User: The target is the bacterial molybdopterin synthase sulfur carrier subunit: MVITVLFFASLADAVGTRELSLAHMPGDTVASVRDRLIAAHPQVSEFTETLLYAVDEEYADEDAPVPAGATLALIPPVSGG

The starting binder is this nanobody: QLQLVETGGGLVKPGGSLRLSCVVSGFTISNSFMAWVRQAPGKELEWVSSIIPKKGIIYYEDSVKGRFTISTDNAKNTLYLQMSSLKPEDTAVYYCARTYGGRDPEDYKHWGQGTQVTVSS

Co-folded model of the target and the binder:
């Protein structure tokens, strides 16, 4: 039972990959998955105040559930210019 | 079934204006990350603009900033691109897409069929 995690833009560069798999835990939210990601990839912590999230292509807040088999996207804000 | 249908393209003189529409069915644009992408003849896909309606966040590619305006009408489930001060280099097929929020069109999974915009005297 896994979650697919997608990284974009400067976050992908910082982590060194655009995609990885993470074990799903019962009761996972965006925040709980992000916290496990930070433990394994400390670079993510530098982005946390500005990240936007999507679960299965829909906008998600930090408290949104992340079901088993879902895709979680971590989306740093993009500059307009 | 997911469907995105672009309309509003056409032939316009330099300095002119067009408004593109993208009518969406099968998902709700207000909960989505949406983008306009264009492809000029012989060129790669180029991201143009993105909107995150839930947050009211909008981004533009540098060359269109100040000339193009992205917007939505959530009641009609429709995405718009208002284009003004059009230049010949804006000539392209314009697509709307559902995104993961990134700027790389090769990562987008749901696309319309496109509408042609031609800017020429």
């Amino acid at each position: 039972m896994v979650i697919t995690v997608l990284f974009f833009a400067s976050l992908a560069d910082a982590v060194g990959t655009r995609e990885l798999s993470l074990a799903h835990m019962p009761g996972d939210t965006v925040a709980s998955v992000r916290d496990r990601l930070i433990a394994a990839h400390p670079q993510v912590s530098e982005f946390t105040e500005t990240l936007l999230y999507a679960v299965d292509e829909e906008y998600a807040d930090e408290d949104a559930p992340v079901p088993a088999g879902a895709t979680l996207a971590l989306i740093p804000p993009v500059s307009g210019g | 079934q997911l469907q995105l249908v672009e309309t509003g393209g056409g032939l316009v003189k330099p300095g002119g204006s067009l408004r593109l529409s993208c009518v969406v069915s099968g998902f709700t644009i207000s909960n989505s990350f949406m983008a306009w992408v264009r492809q000029a003849p012989g060129k790669e896909l180029e991201w143009v603009s993105s909107i995150i309606p839930k947050k009211g966040i909008i981004y533009y590619e540098d060359s269109v900033k100040g000339r193009f305006t992205i917007s939505t009408d959530n009641a009609k489930n429709t995405l718009y691109l208002q284009m003004s001060s059009l230049k010949p280099e804006d000539t392209a097929v314009y697509y709307c897409a559902r995104t993961y929020g990134g700027r790389d069109p090769e990562d987008y999974k749901h696309w319309g069929q496109g509408t042609q915009v031609t800017v020429s005297s």

Where do they meet?

Advisor: The site spans target strand residues Phe8, Leu52, Ala54 and Ile75, an acidic loop from Asp56 to Tyr59, and the tail from Pro77 to Gly81. Numbering runs sequentially along each chain, without an antibody scheme, and residues belong to the binder unless marked as the target's. All structures and binding effects here are computed, and none is measured.

User: What happens with Tyr59→Leu and Gly102→Gln?

Advisor: Tyr59, in CDR2, rests against target Pro77 and Val78, while Gly102, in CDR3, grazes target Phe8. The pair is predicted to be tolerated, with no real gain, so the starting design remains the parent. Leu59 keeps only target Val78, and Gln102 settles against target Phe8. Losses and gains may cancel.

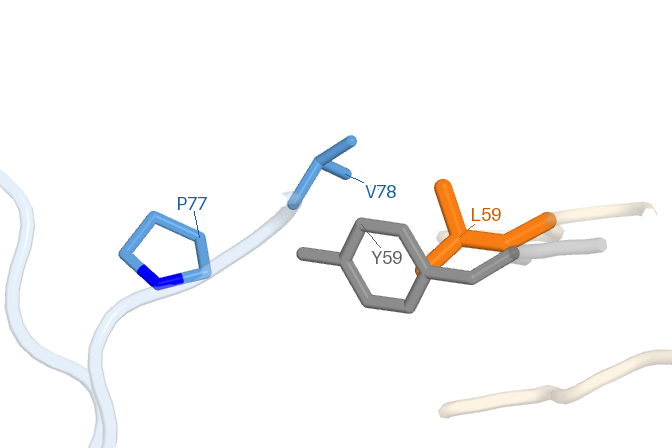
Tyr59→Leu beside target Pro77 and Val78, with the old side chain gray, the new one orange and target residues blue. Here and below, any dashes link polar atoms that lie close in one sampled model; some don't hold up in repeat predictions, and the text doesn't count them.

User: What about Tyr59→Trp, Tyr100→Asp and Asp107→Leu?

Advisor: Tyr59 lies on the target's tail. In CDR3, Tyr100 contacts target Leu6, Phe8, Thr71 and Ala73 and hydrogen-bonds to target Glu57, while Asp107 forms a salt bridge with target Arg18. This variant comes out ahead in the prediction and becomes the parent. Trp59 only skims the tail, Asp100 keeps just target Phe8, and Leu107 has no steady partner. The links from Arg98 to target Glu58 and from His110 to target Glu57 also disappear, so the contacts do not explain the gain.

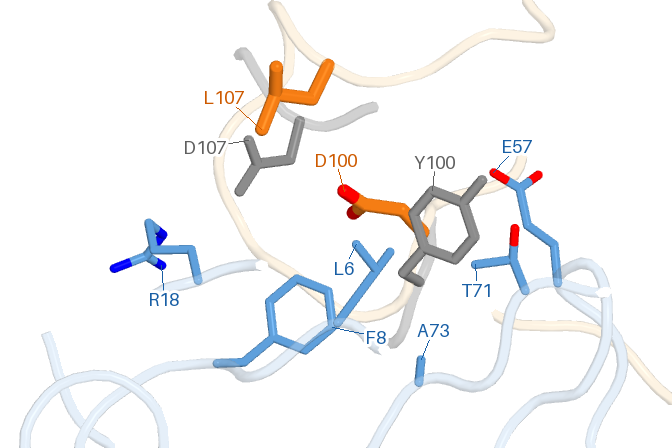
Tyr100→Asp and Asp107→Leu, with target Phe8, Arg18 and Glu57.

User: And Trp59→Tyr on that parent?

Advisor: Trp59 brushes target Pro77 and Ser79. Restoring tyrosine is expected to help, and the edit is carried forward. Tyr59 sits against target Pro77 and hydrogen-bonds to its backbone, while Lys55 gains contact with target Leu52. The smaller ring with its hydroxyl probably fits the tail better than the indole.

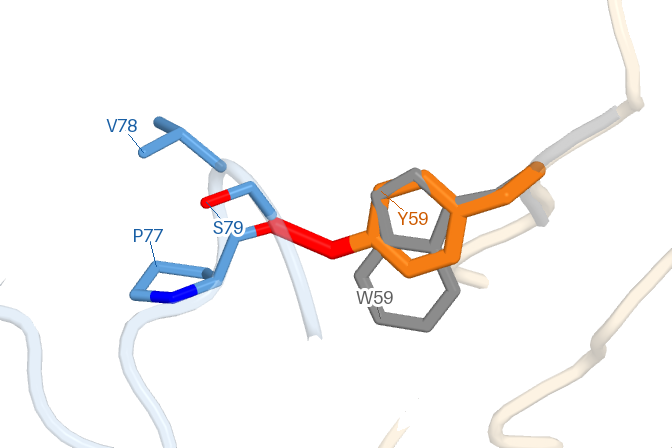
Trp59→Tyr beside target Pro77, Val78 and Ser79.

User: How do Phe33→Glu, Ile52→Lys and Gly101→Pro fare?

Advisor: Phe33, in CDR1, nestles among target Ala54, Tyr59 and Ile75. Ile52, in CDR2, grazes target Leu52, and Gly101, in CDR3, grazes target Phe8 and Ile75. The combination is predicted to be very damaging and is dropped. No reliable binding arrangement emerges. Charges on a hydrophobic patch or a stiffened loop could each be responsible.

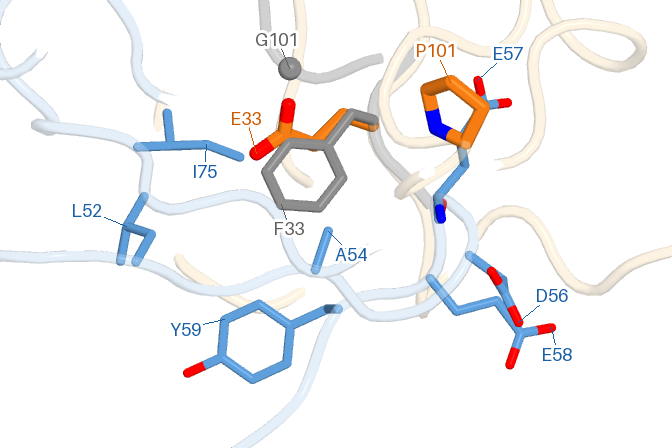
Phe33→Glu and Gly101→Pro overlaid on the parent's pose, near target Ala54, Tyr59 and Ile75.

User: What do Lys55→Ile and Gly102→Met do?

Advisor: Lys55, in CDR2, lies along target Leu52 and Tyr59, and Gly102 lightly touches target Phe8 and Gly81. The variant comes out far behind in the prediction, so the parent stays. The binder cannot be placed with confidence, perhaps because it loses a long, charged side chain or because methionine crowds CDR3.

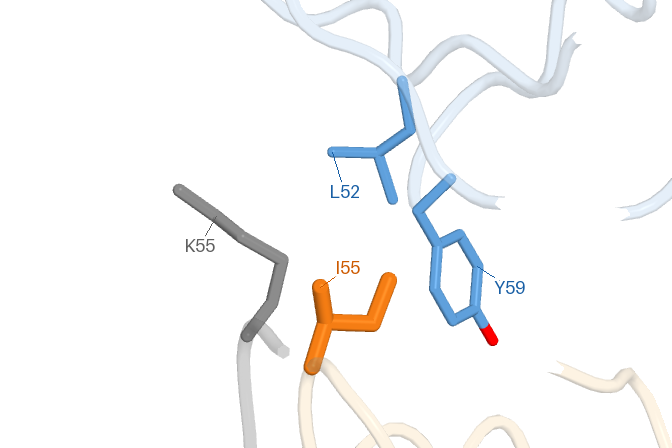
Lys55→Ile beside target Leu52 and Tyr59.

User: And Lys55→Ser alone?

Advisor: This removes the same contacts with target Leu52 and Tyr59. It is expected to hurt badly and is not kept. The binder docks differently, with Ser55 only skimming target Leu52, Ile75, Pro76 and Val78. Lysine's reach, and possibly its charge, seems to help set the orientation.

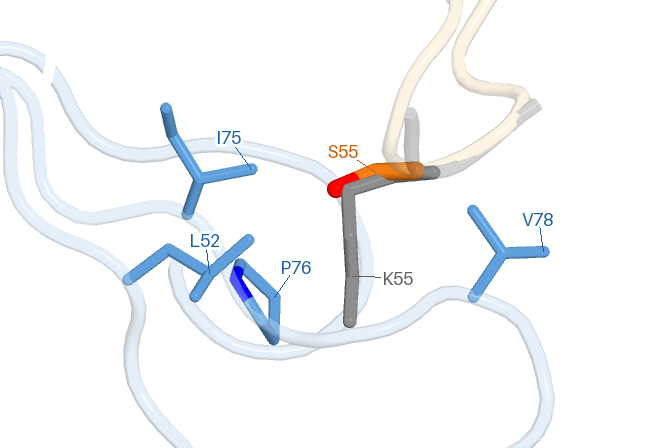
Lys55→Ser with the parent overlaid on the new pose, near target Leu52, Ile75, Pro76 and Val78.

User: What about Phe33→Trp?

Advisor: Phe33 occupies the patch formed by target Ala54, Tyr59 and Ile75. Tryptophan is predicted to be severely damaging, so phenylalanine stays. The variant has no dependable docking position. Both residues are aromatic, which suggests that the patch has little room for a larger ring.

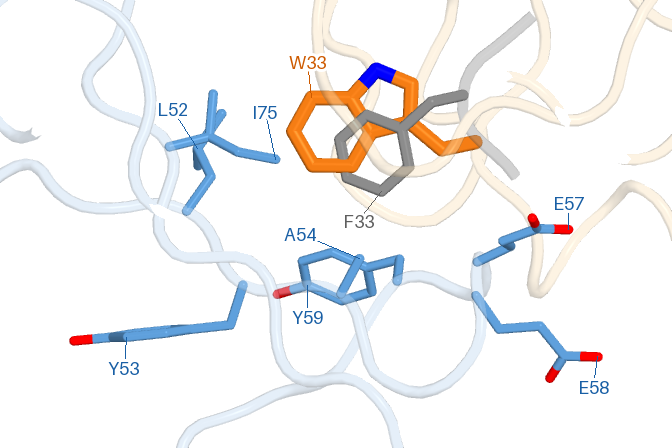
Phe33→Trp among target Ala54, Tyr59 and Ile75.

User: Suppose the edits are Lys54→Ile, Gly102→Leu and Arg103→Ser?

Advisor: Lys54, in CDR2, leans on target Tyr59. In CDR3, Gly102 brushes target Phe8 and Gly81, and Arg103 meets target Gly80. Together the edits come out far behind in the prediction and are discarded. No convincing complex forms in the model. Losing two positive charges near an acidic site may matter, as may the bulk at position 102.

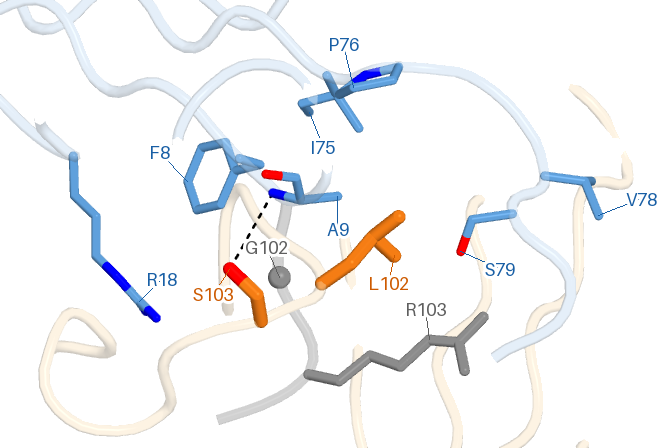
Gly102→Leu and Arg103→Ser near target Phe8, Val78 and Ser79.

User: What does Asp100→Tyr do?

Advisor: Asp100 touches only target Phe8. The reversal is expected to hurt greatly, so aspartate stays. Tyr100 contacts target Leu6, Phe8, Ala54, Glu57, Ala73 and Ile75, and Arg103 gains target Val78, but Lys55 loses target Leu52. The large ring may shift the binder away from a better fit at CDR2. More contacts at one position need not improve the whole interface.

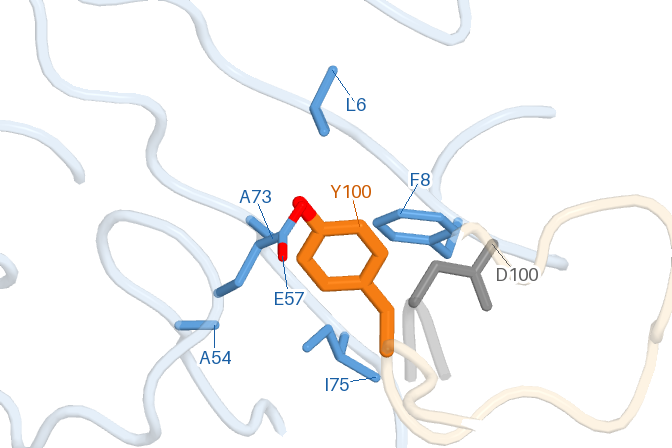
Asp100→Tyr with the parent overlaid on the new pose, near target Phe8, Glu57 and Ile75.

User: And Arg103→Gly?

Advisor: Arg103 rests against target Gly80. Removing its side chain is predicted to be highly damaging, and the parent stands. The binder's placement becomes uncertain, possibly because the contact with the tail and the positive charge are both gone.

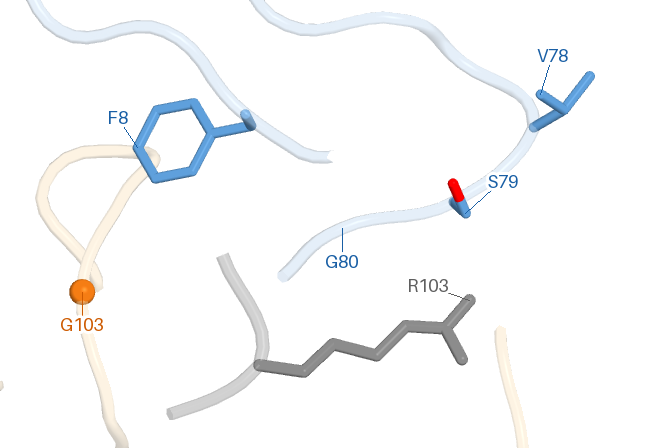
Arg103→Gly overlaid on the parent's pose, near target Val78, Ser79 and Gly80.

User: How about Asn31→His, Ser32→Met and Gly101→Ser?

Advisor: In CDR1, Asn31 makes a backbone-to-backbone hydrogen bond with target Tyr59, and Ser32 grazes target Glu57. Gly101 skims target Phe8 and Ile75. This variant falls far behind in the prediction and is set aside. It yields no trustworthy pose. Larger side chains might disturb the backbone pairing, but no single edit can be blamed.

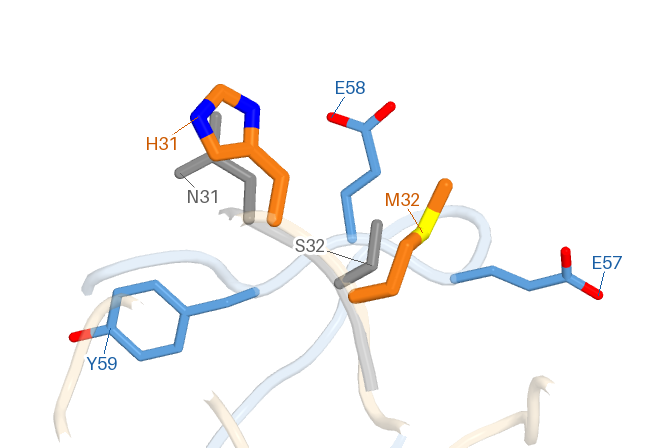
Asn31→His and Ser32→Met beside target Glu57, Glu58 and Tyr59.

User: What happens with Arg103→Val?

Advisor: Arginine's partner is again target Gly80. Valine is expected to hurt a great deal and is not adopted. The model finds no settled binding position, suggesting that a short hydrophobic branch replaces arginine no better than glycine does.

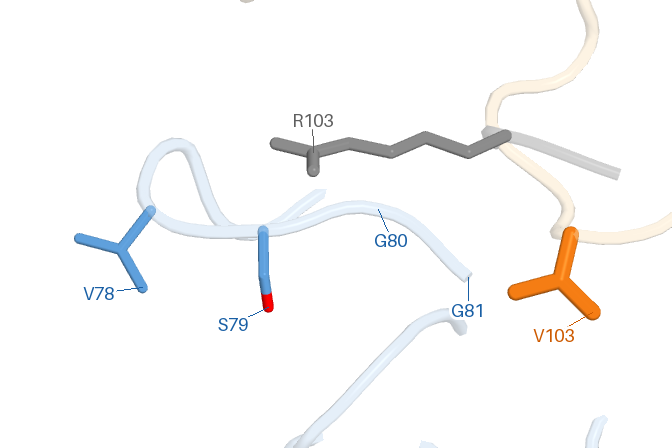
Arg103→Val overlaid on the parent's pose, beside target Val78 through Gly81.

User: And Ser32→Ile, Ile57→Asn and Arg98→Phe?

Advisor: Ser32 brushes target Glu57, and Ile57, in CDR2, lightly touches target Leu52 and Pro77. Arg98, in CDR3, lies against target Glu57 and forms a salt bridge with it. The set is predicted to be very damaging, leaving the parent unchanged. No reliable complex emerges. Losing the salt bridge is a plausible cause, though the other edits may contribute.

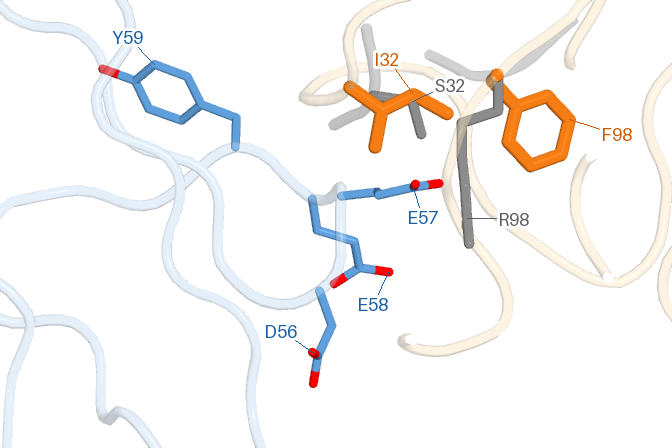
Arg98→Phe and Ser32→Ile overlaid on the parent's pose, beside target Asp56 through Tyr59.

User: What about Arg103→Tyr?

Advisor: The parent's arginine reaches target Gly80. Tyrosine comes out far behind in the prediction and is dropped. It lies on target Val78 instead, and Ile57 gains contact with target Leu52, while Arg98 fits less closely against target Glu57. With glycine, valine and tyrosine all disfavored, arginine's charge or flexible reach probably matters.

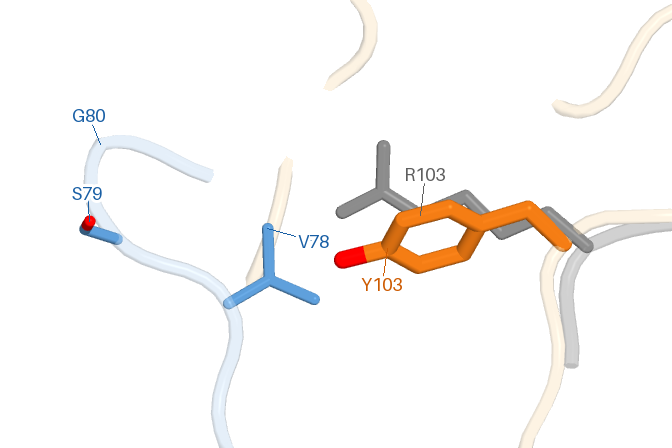
Arg103→Tyr beside target Val78, Ser79 and Gly80.

User: How do Lys55→Arg and Ile57→Tyr fare?

Advisor: Lys55 spans target Leu52 and Tyr59, while Ile57 hardly reaches target Leu52 and Pro77. The pair is predicted to be advantageous, and this variant becomes the parent. Arg55 keeps both of lysine's partners, and Tyr57 now sits firmly against target Leu52 and Pro77. The ring may fill a gap while arginine preserves length and charge, but their contributions cannot be separated.

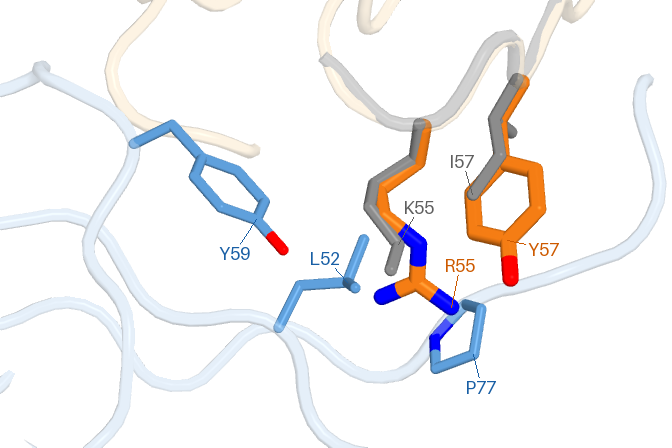
Lys55→Arg and Ile57→Tyr beside target Leu52, Tyr59 and Pro77.

User: And Phe33→Met with Tyr59→Asn?

Advisor: Phe33 still sits among target Ala54, Tyr59 and Ile75, and the binder's Tyr59 now rests on target Val78. These edits are expected to hurt severely and are not kept. The binding geometry is unresolved, perhaps because flexible methionine and small, polar asparagine cannot replace two rings on nonpolar surfaces.

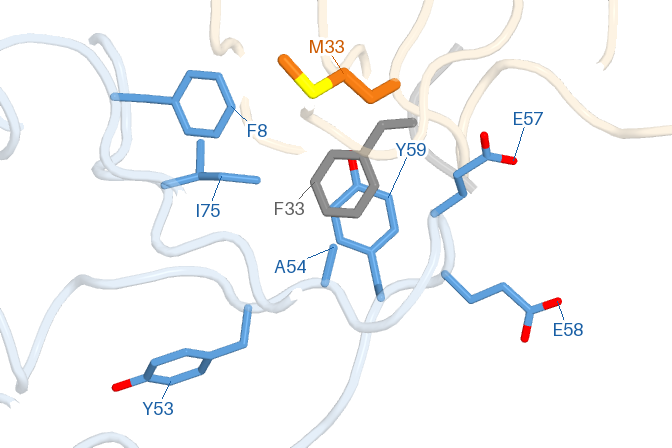
Phe33→Met among target Ala54, Tyr59 and Ile75.

User: Which design is best overall?

Advisor: The one carrying Lys55→Arg, Ile57→Tyr, Tyr100→Asp and Asp107→Leu comes out far ahead of the start in the prediction, with moderate confidence in its modelled interface.

Its sequence is: QLQLVETGGGLVKPGGSLRLSCVVSGFTISNSFMAWVRQAPGKELEWVSSIIPKRGYIYYEDSVKGRFTISTDNAKNTLYLQMSSLKPEDTAVYYCARTDGGRDPELYKHWGQGTQVTVSS

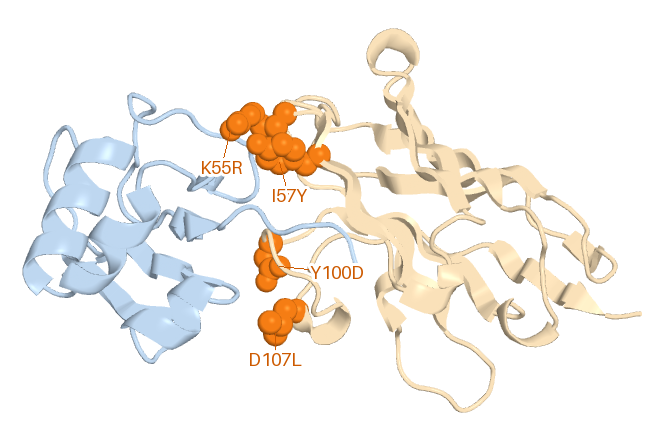
The final complex, with the target pale blue, the binder pale orange and side chains that differ from the start as orange spheres.

User: What does this target want from a binder?

Advisor: The predictions favor Phe33 on the patch of target Ala54, Tyr59 and Ile75, and a long, positive side chain at position 55 across target Leu52 and Tyr59. Tyrosines at 57 and 59 cover target Leu52, Pro77 and Val78, although Tyr57 is seen only together with Arg55. In CDR3, the predictions prefer aspartate to tyrosine at 100, and arginine at 103.

They also favor keeping the backbone bond from Asn31 and the contact from Lys54 to target Tyr59, along with the salt bridge from Arg98 to target Glu57, though that evidence comes from combined edits. They disfavor tryptophan at 33 or 59, serine at 55 and uncharged replacements at 103, and they give no reason to enlarge Gly101 or Gly102.